The target is a restriction endonuclease from Pseudomonadota.

Target sequence: MTRPSMKALVDLLSKSPTSPPPEKWQDLESHVQGVYQQLLDIQGNKTMVARNVQISGREGSSYQIDVYYEFEMAGIRHRVAVECKNRSRPLERDSVLAFHAKIHQCCLSHGIIVSSGSFQKGAREFAEQNNVTLMDYSELPSIGNLLSRRLTNVVIPDEDTVGQPFWTIFDTEEYSPFGHIDTKNKIMTAFLFLSRAHAQRFLKGQNLGTKWQVRGMAQRHLSCYILTCDAFNARYVIARPGYAAGVPENQFLFDEIRRKDLISDFHEGVDLPKEPNTAPGYCSILKKKSGG

Starting minibinder: MDKKQIEEIIDKFEKYIKEEEKETIKYAKERIKKKKKKSGDDDYDDIFSDEDKEEIKEIIQFYKNFLYMQYNILLMILLQ

Folding the sequences together gives this model.
């Protein structure tokens, strides 16, 4: 039984099948816009993905672009158009040629055609030669897959993440934080380190398997960490070694920090609950707020 | 992400949570039955003692807290 690990949820979401393409072209465009917006959000890009934009061509005509986004890389602005085709017949070369002409007239950097149907061989050949990306609708990530990527991005820091300011220890196979659990009082002690080296020294002294690794926490990870620790009724300590001569390398000093002070002094960004809250009513309250 | 998309995701995840709650109850009961067989206790499999019932309750509460944590993290992501 792989629950209740966070990794199991991520895996379940990542394997979610792509929904059938919407029958209405407006719903297809909205879905494609949403997918590209989430992909850009995952990459940390602040660019908005727009729908149904009008762009002036070189000759002064106005062209409608189904889905549009832009980004800057190395001082160059890249302007991308996505065209959505909702038809059962294979897409012909002439359709790709028309889209390419639109891209050229609007001075855009790249074009993508997302189709619910297949593409003819001639359409694929033309697109390849003219820097147009052809994509079957089925190649788009599902909503579940995108959520799994967003969830992974907050629940488990990668190896290169620098503490802001904290490092801590994670189970890299189950995506869970390390803690000492007092089973009698049902309290987890959560350990925070101001230095990667301090966390690594502490981990070595715990004599744990290789799945446990030191990771720095960005602010998004700290947000998730606090919510996770709330489920375990955590108390927090900042751990540091003694530096005096003769003090054993594995001897640590622990300074307790209250949850409220951890949030007020070290956490920026999303609002977190002022008190730990694991009750189902909390979830219902958030649903009402999204309606207002 | 527009409101309609967020509401659809929330509804799907709430269905997931409800289904996992059912599986948690089933799991807790099976875990206690398995523990009793391993210890050689020959009490009737369909009958739980008061101690068994309390242990089942604790297992259920532990996994419920975990499920609600998953939901709260998802909401944090969606409502940014």
């Amino acid at each position: 039984m792989t629950r209740p690990s966070m990794k199991a949820l991520v895996d379940l979401l990542s394997k979610s099948p792509t929904s059938p393409p919407p029958e209405k072209w407006q719903d297809l465009e909205s879905h494609v816009q949403g997918v590209y917006q989430q992909l850009l959000d995952i990459q940390g890009n602040k660019t908005m993905v727009a729908r149904n934009v009008q762009i002036s061509g070189r000759e002064g005509s106005s062209y409608q672009i189904d889905v549009y986004y832009e980004f800057e890389m190395a001082g160059i602005r890249h302007r991308v158009a996505v065209e959505c085709k909702n038809r059962s017949r294979p897409l012909e070369r002439d359709s790709v040629l028309a889209f390419h002409a639109k891209i050229h007239q609007c001075c855009l950097s790249h074009g993508i055609i997302v189709s619910s149907g297949s593409f003819q061989k001639g359409a694929r050949e033309f697109a390849e030669q003219n820097n147009v990306t052809l994509m079957d609708y089925s190649e788009l990530p599902s909503i579940g897959n995108l959520l799994s990527r967003r969830l992974t991005n907050v629940v488990i820091p990668d190896e290169d993440t620098v503490g802001q300011p904290f490092w801590t220890i994670f189970d890299t196979e189950e995506y869970s934080p390390f803690g000492h659990i007092d089973t009698k009082n049902k309290i987890m002690t959560a350990f925070l380190f101001l230095s990667r080296a301090h966390a690594q020294r502490f981990l070595k002294g715990q004599n744990l398997g290789t799945k446990w690794q030191v990771r720095g926490m960005a602010q998004r990870h700290l947000s998730c960490y606090i919510l996770t620790c709330d489920a375990f009724n955590a108390r927090y300590v900042i751990a540091r070694p003694g530096y005096a001569a003769g003090v054993p390398e594995n001897q640590f000093l622990f300074d307790e920090i209250r949850r409220k002070d951890l949030i007020s002094d070290f956490h920026e960004g999303v609002d977190l609950p002022k008190e730990p809250n694991t009750a189902p009513g909390y979830c219902s309250i958030l649903k009402k707020k999204s309606g207002g | 992400m527009d409101k309609k998309q967020i509401e659809e995701i929330i509804d799907k995840f709430e269905k997931y949570i409800k289904e996992e709650e059912k599986e948690t109850i089933k799991y807790a009961k099976e875990r206690i039955k398995k523990k009793k067989k391993k210890s050689g206790d020959d009490d009737y499999d369909d009958i739980f003692s008061d101690e068994d019932k309390e242990e089942i309750k604790e297992i259920i509460q532990f996994y419920k807290n975990f499920l609600y944590m998953q939901y709260n993290i998802l909401l944090m992501i969606l409502l940014q």

All structures and changes in binding described here come from computation, not experiment.

## Candidate 1

The starting binder, our first template, receives Glu20→Lys and Ile77→Val, and the modelled interaction stays about the same. Neither residue at position 20 holds a steady target contact. Val77, on helix 2, loses the target's Val154 but keeps Leu151 and a backbone hydrogen bond to Arg150. Substitutions carry forward only when a candidate improves on the template, so these are dropped.

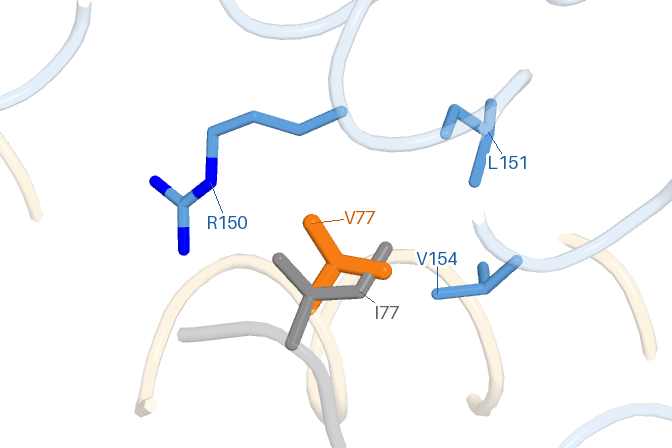
Ile77→Val, with the old side chain gray, the new one orange, and target Arg150, Leu151 and Val154 blue. Each close-up shows one of several predicted models, with close polar atoms joined by dashes; some don't hold up in repeat predictions, and the text doesn't count them.

## Candidate 2

Glu23→Asn with Leu79→Tyr leaves the modelled interaction essentially unchanged. Position 23, on helix 1, has no lasting contact either way. Tyr79 trades target Leu286 for Lys287 and Ser290, apparently an even exchange.

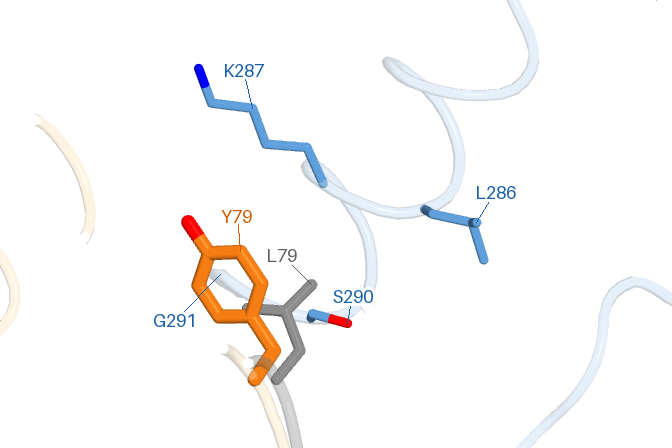
Leu79→Tyr beside target Leu286, Lys287 and Ser290.

## Candidate 3

With Met69→His and Leu75→Tyr, both on helix 2, the modelled interaction gets much weaker. His69 hydrogen-bonds to the target backbone at Leu227 and Asn277 but gives up Met6 and Thr228. Tyr75 keeps target Leu286 and adds Ile285. Burying polar groups may cost more than the new contacts repay.

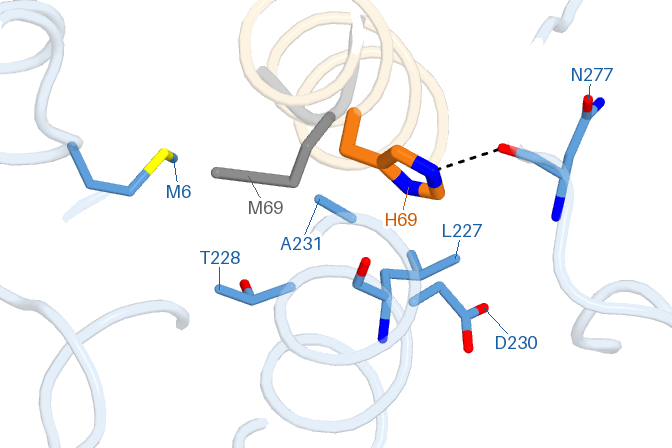
Met69→His among target Met6, Leu227, Thr228 and Asn277.

## Candidate 4

Phe13→Trp and Met69→Val weaken the modelled interaction. On helix 1, Trp13 reaches target Leu12 as well as Leu9, while Val69 exchanges target Met6 for Leu227. The binder also loses contacts from Tyr68 to target Thr278 and from Met76 to target Cys224, which suggests that helix 2 sits less snugly.

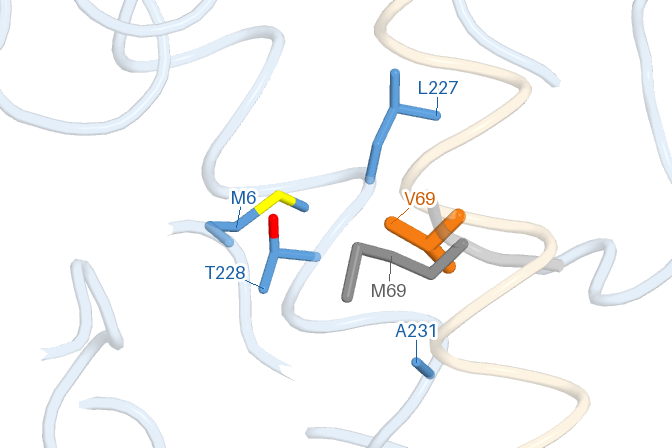
Met69→Val with target Met6, Leu227, Thr228 and Ala231.

## Candidate 5

Combining Met1→Tyr with Leu75→Tyr gives a weaker modelled interaction. At the binder's N-terminus, Tyr1 adds a hydrogen bond to target Gln38 and touches Ile143. Tyr75 moves from target Leu286 to Cys283. Both candidates containing Tyr75 fare poorly, making it a suspect, although it is never tested alone.

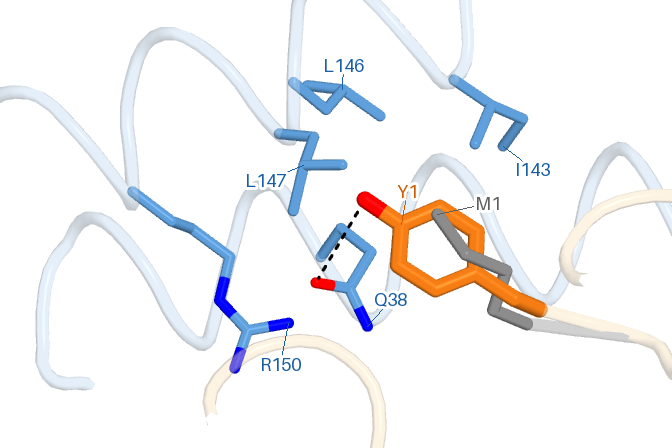
Met1→Tyr near target Gln38 and Ile143, with the old binder laid onto the new pose.

## Candidate 6

After Asp2→Thr and Met69→Ala, the modelled interaction holds steady. Position 2 only grazes target Ser30 in either form. Ala69 gives up methionine's packing against target Met6, Thr228 and Ala231, while binder Asn65 picks up Ala231. A long side chain at 69 therefore seems dispensable, however well packed it looks.

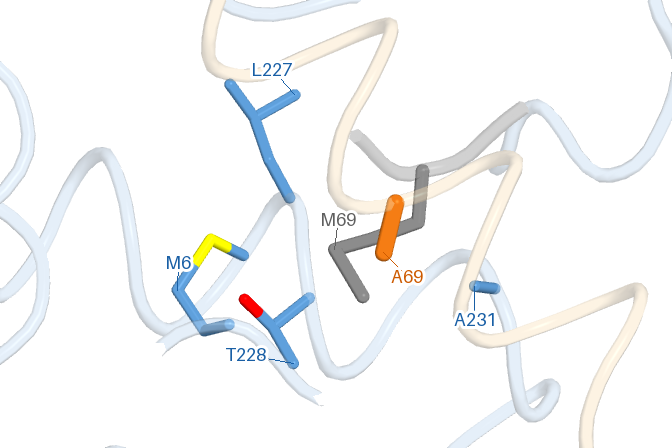
Met69→Ala facing target Met6, Thr228 and Ala231.

## Candidate 7

Ile73→Val plus Ile77→Gln makes the modelled interaction weaker. Val73 retains target Met6, Cys224 and Leu227. Gln77 keeps the backbone hydrogen bond to target Arg150 but no longer packs against that residue. A polar amide may suit the target's nonpolar Leu151 and Val154 poorly, or the smaller Val73 may fit more loosely.

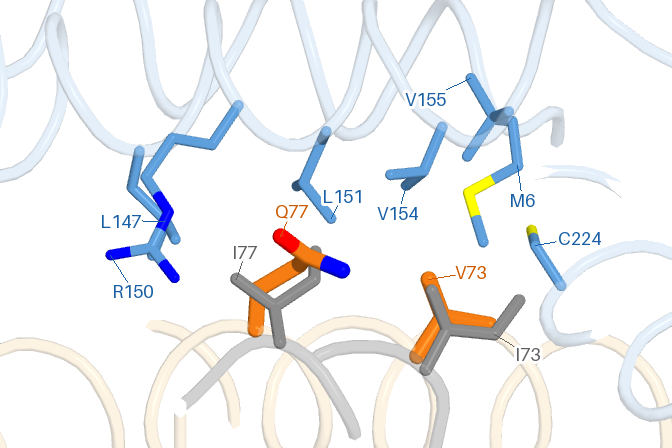
Ile73→Val and Ile77→Gln with target Met6, Arg150, Leu151, Val154 and Cys224.

## Candidate 8

With Phe66→Val and Leu78→Met, both on helix 2, the modelled interaction gets much stronger. Val66 keeps target Pro4 and exchanges Ser5 for Phe232. Flexible Met78 settles against target Leu147, which leucine only brushed.

The pose shifts: binder Tyr27 and Phe62 gain target Arg3 and Ile181, respectively, while binder Glu58 loses its salt bridge to target Lys186. Removing the bulky ring may let the binder seat better, though both substitutions could contribute. This candidate becomes the template.

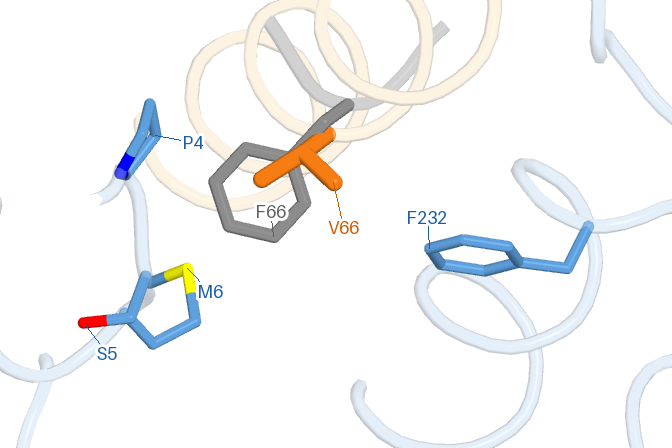
Phe66→Val beside target Pro4, Ser5 and Phe232.

## Candidate 9

Leu74→Trp and Leu75→Trp weaken the modelled interaction sharply. In the template, these leucines rest on target Leu147 and Leu286, respectively. Adjacent tryptophans may be too bulky, but the binder cannot be placed reliably, so there are no new contacts to inspect.

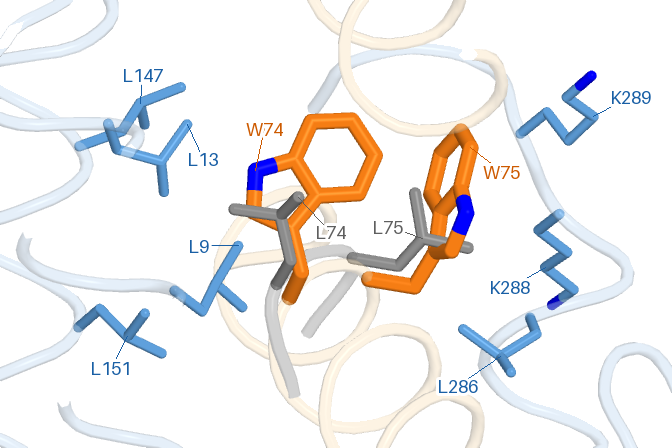
Leu74→Trp and Leu75→Trp with target Leu147 and Leu286.

## Candidate 10

Pairing Arg31→Leu with the reversion Val66→Phe leaves the modelled interaction far weaker. Position 31, on helix 1, makes no stable target contact before or after. Phe66 regains target Ser5, but binder Phe62, Leu67 and Ile73 lose target Ile181, Pro4 and Met6, respectively, as though the ring disturbs the surrounding packing.

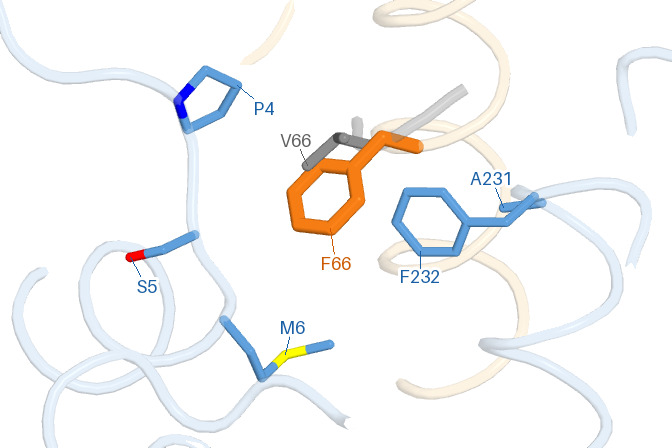
Val66→Phe among target Pro4, Ser5, Met6 and Phe232.

## Candidate 11

Under Glu20→Lys and Arg31→Leu, the modelled interaction becomes much weaker. Lys20 loses a glancing contact with target Pro4, and Leu31 still has no steady partner. Elsewhere, contacts with target Arg3, Ile181 and Met6 disappear. Leu31 is common to this loss and the previous one, but its contacts offer no explanation.

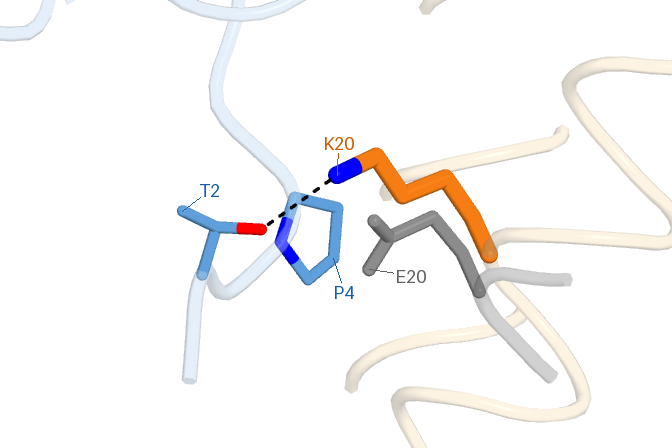
Glu20→Lys near target Thr2 and Pro4.

## Candidate 12

Lys12→Gln together with Val66→Phe weakens the modelled interaction. On helix 1, Gln12 replaces packing against target Leu12 with a hydrogen bond to Ser16. Phe66 again comes with binder Phe62 and Leu67 losing target Ile181 and Pro4. Seeing this without Leu31 supports the inference that valine suits position 66 better.

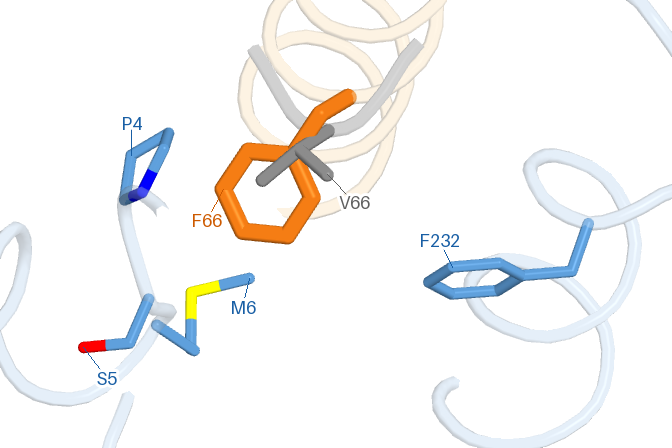
Val66→Phe with target Pro4, Ser5 and Phe232.

## Candidate 13

Glu23→Arg and Gln61→Phe produce a much weaker modelled interaction. Neither original residue has a steady contact; now Arg23 skims target Met1, and Phe61, on helix 2, lies against target Lys186. Binder Tyr27 loses target Arg3, perhaps because the added positive charge repels it, but the contacts hardly explain so large a drop.

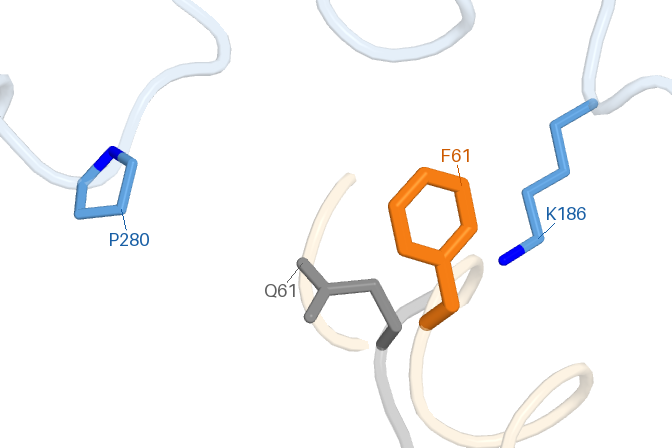
Gln61→Phe near target Lys186 and Pro280.

## Candidate 14

Tyr63→Glu and Tyr68→Val, on helix 2, make little difference to the modelled interaction. Glu63 loosens contact with target Arg3 and Pro4, whereas Val68 keeps target Pro280 and adds Ala231, Thr278 and Ala279. A loss and a gain may be cancelling, and the template stays as it is.

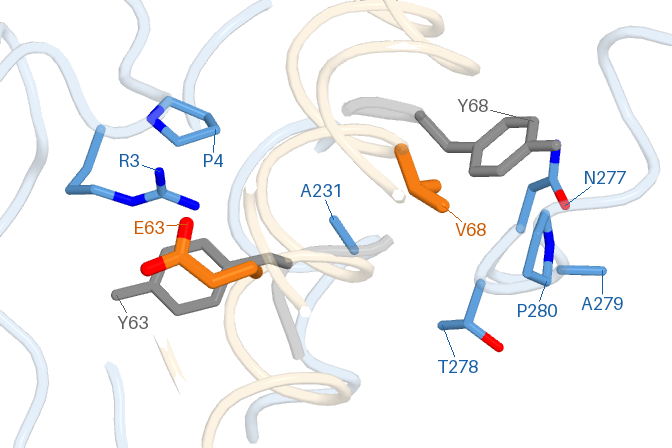
Tyr63→Glu and Tyr68→Val with target Arg3, Pro4, Ala231 and Pro280.

## Candidate 15

With Glu58→Asp and Ile77→Val, the modelled interaction gets stronger. On helix 2, the shorter Asp58 meets target Thr183, where the template's glutamate had no steady partner. Val77 exchanges target Val154 for Leu151, keeping Leu147 and the backbone hydrogen bond to Arg150. Since candidate 1 carried Val77 without benefit, the gain may come from Asp58 or depend on the shifted pose. Both substitutions enter the template.

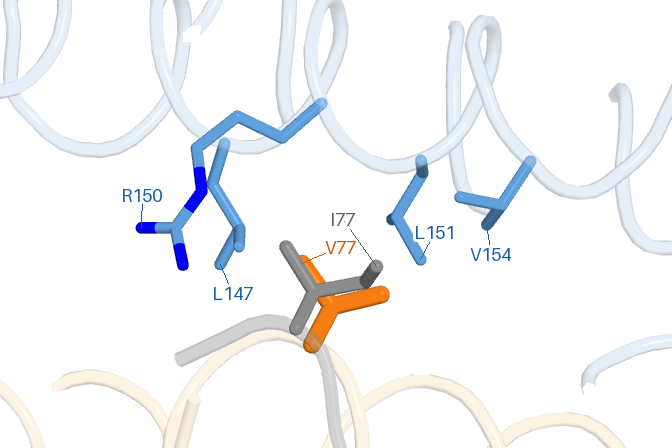
Ile77→Val against target Leu147, Arg150, Leu151 and Val154.

## Candidate 16

Val66→Ile and Val77→Ala make the modelled interaction far weaker. The pose shifts, and Ile66 touches target Phe232 instead of Pro4. Ala77 keeps its backbone hydrogen bond but stops packing against target Leu147 and Arg150. Alanine may be too small for this patch, isoleucine too large at 66, or both.

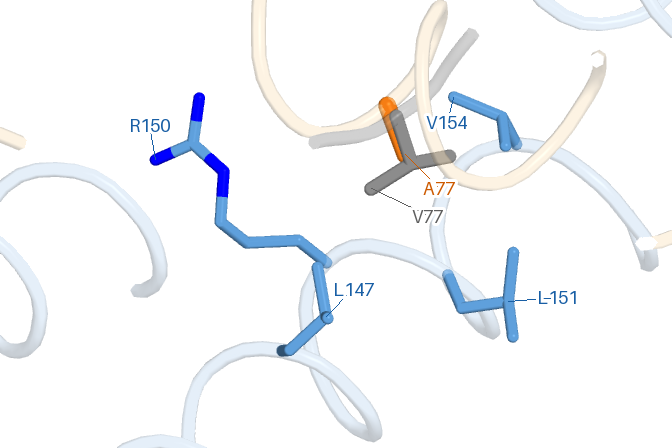
Val77→Ala beside target Leu147, Arg150 and Leu151.

## What the predictions favor

Candidate 15 is the best design, carrying Glu58→Asp, Phe66→Val, Ile77→Val and Leu78→Met. Its modelled interaction is much stronger than the starting binder's, and its interface is predicted with confidence.

Final sequence: MDKKQIEEIIDKFEKYIKEEEKETIKYAKERIKKKKKKSGDDDYDDIFSDEDKEEIKDIIQFYKNVLYMQYNILLMVMLQ

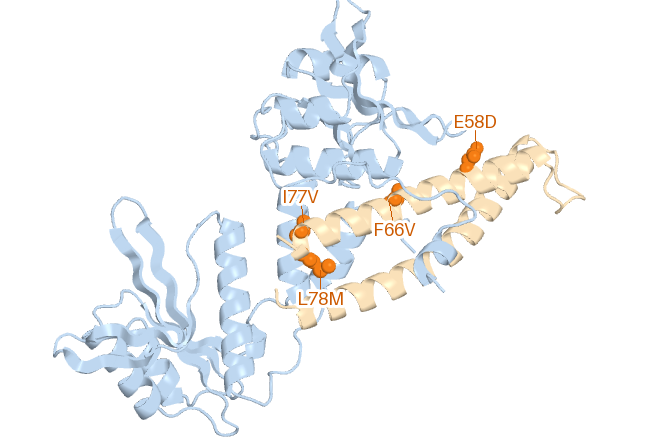
The final complex, with the target pale blue, the binder pale orange and the substituted side chains as orange spheres.

The predictions favor a largely nonpolar face on helix 2. Binder Val66 and Leu67 cover target Pro4, Phe62 meets target Phe232, Ile73 and Met76 share target Cys224, and Leu74, Val77 and Met78 gather around target Leu147. Helix 1 adds Ile9, Phe13 and Tyr16 against the target's Leu13, Leu9 and Leu12, plus a salt bridge from Glu20 to target Arg3.

The favored combination has compact valine at 66, valine or isoleucine at 77, methionine at 78 and aspartate at 58, while position 69 appears to tolerate alanine. Because substitutions come in pairs, individual warnings are tentative, but the predictions argue against larger residues at 66, aromatics at 74 and 75, alanine or glutamine at 77, and leucine at 31.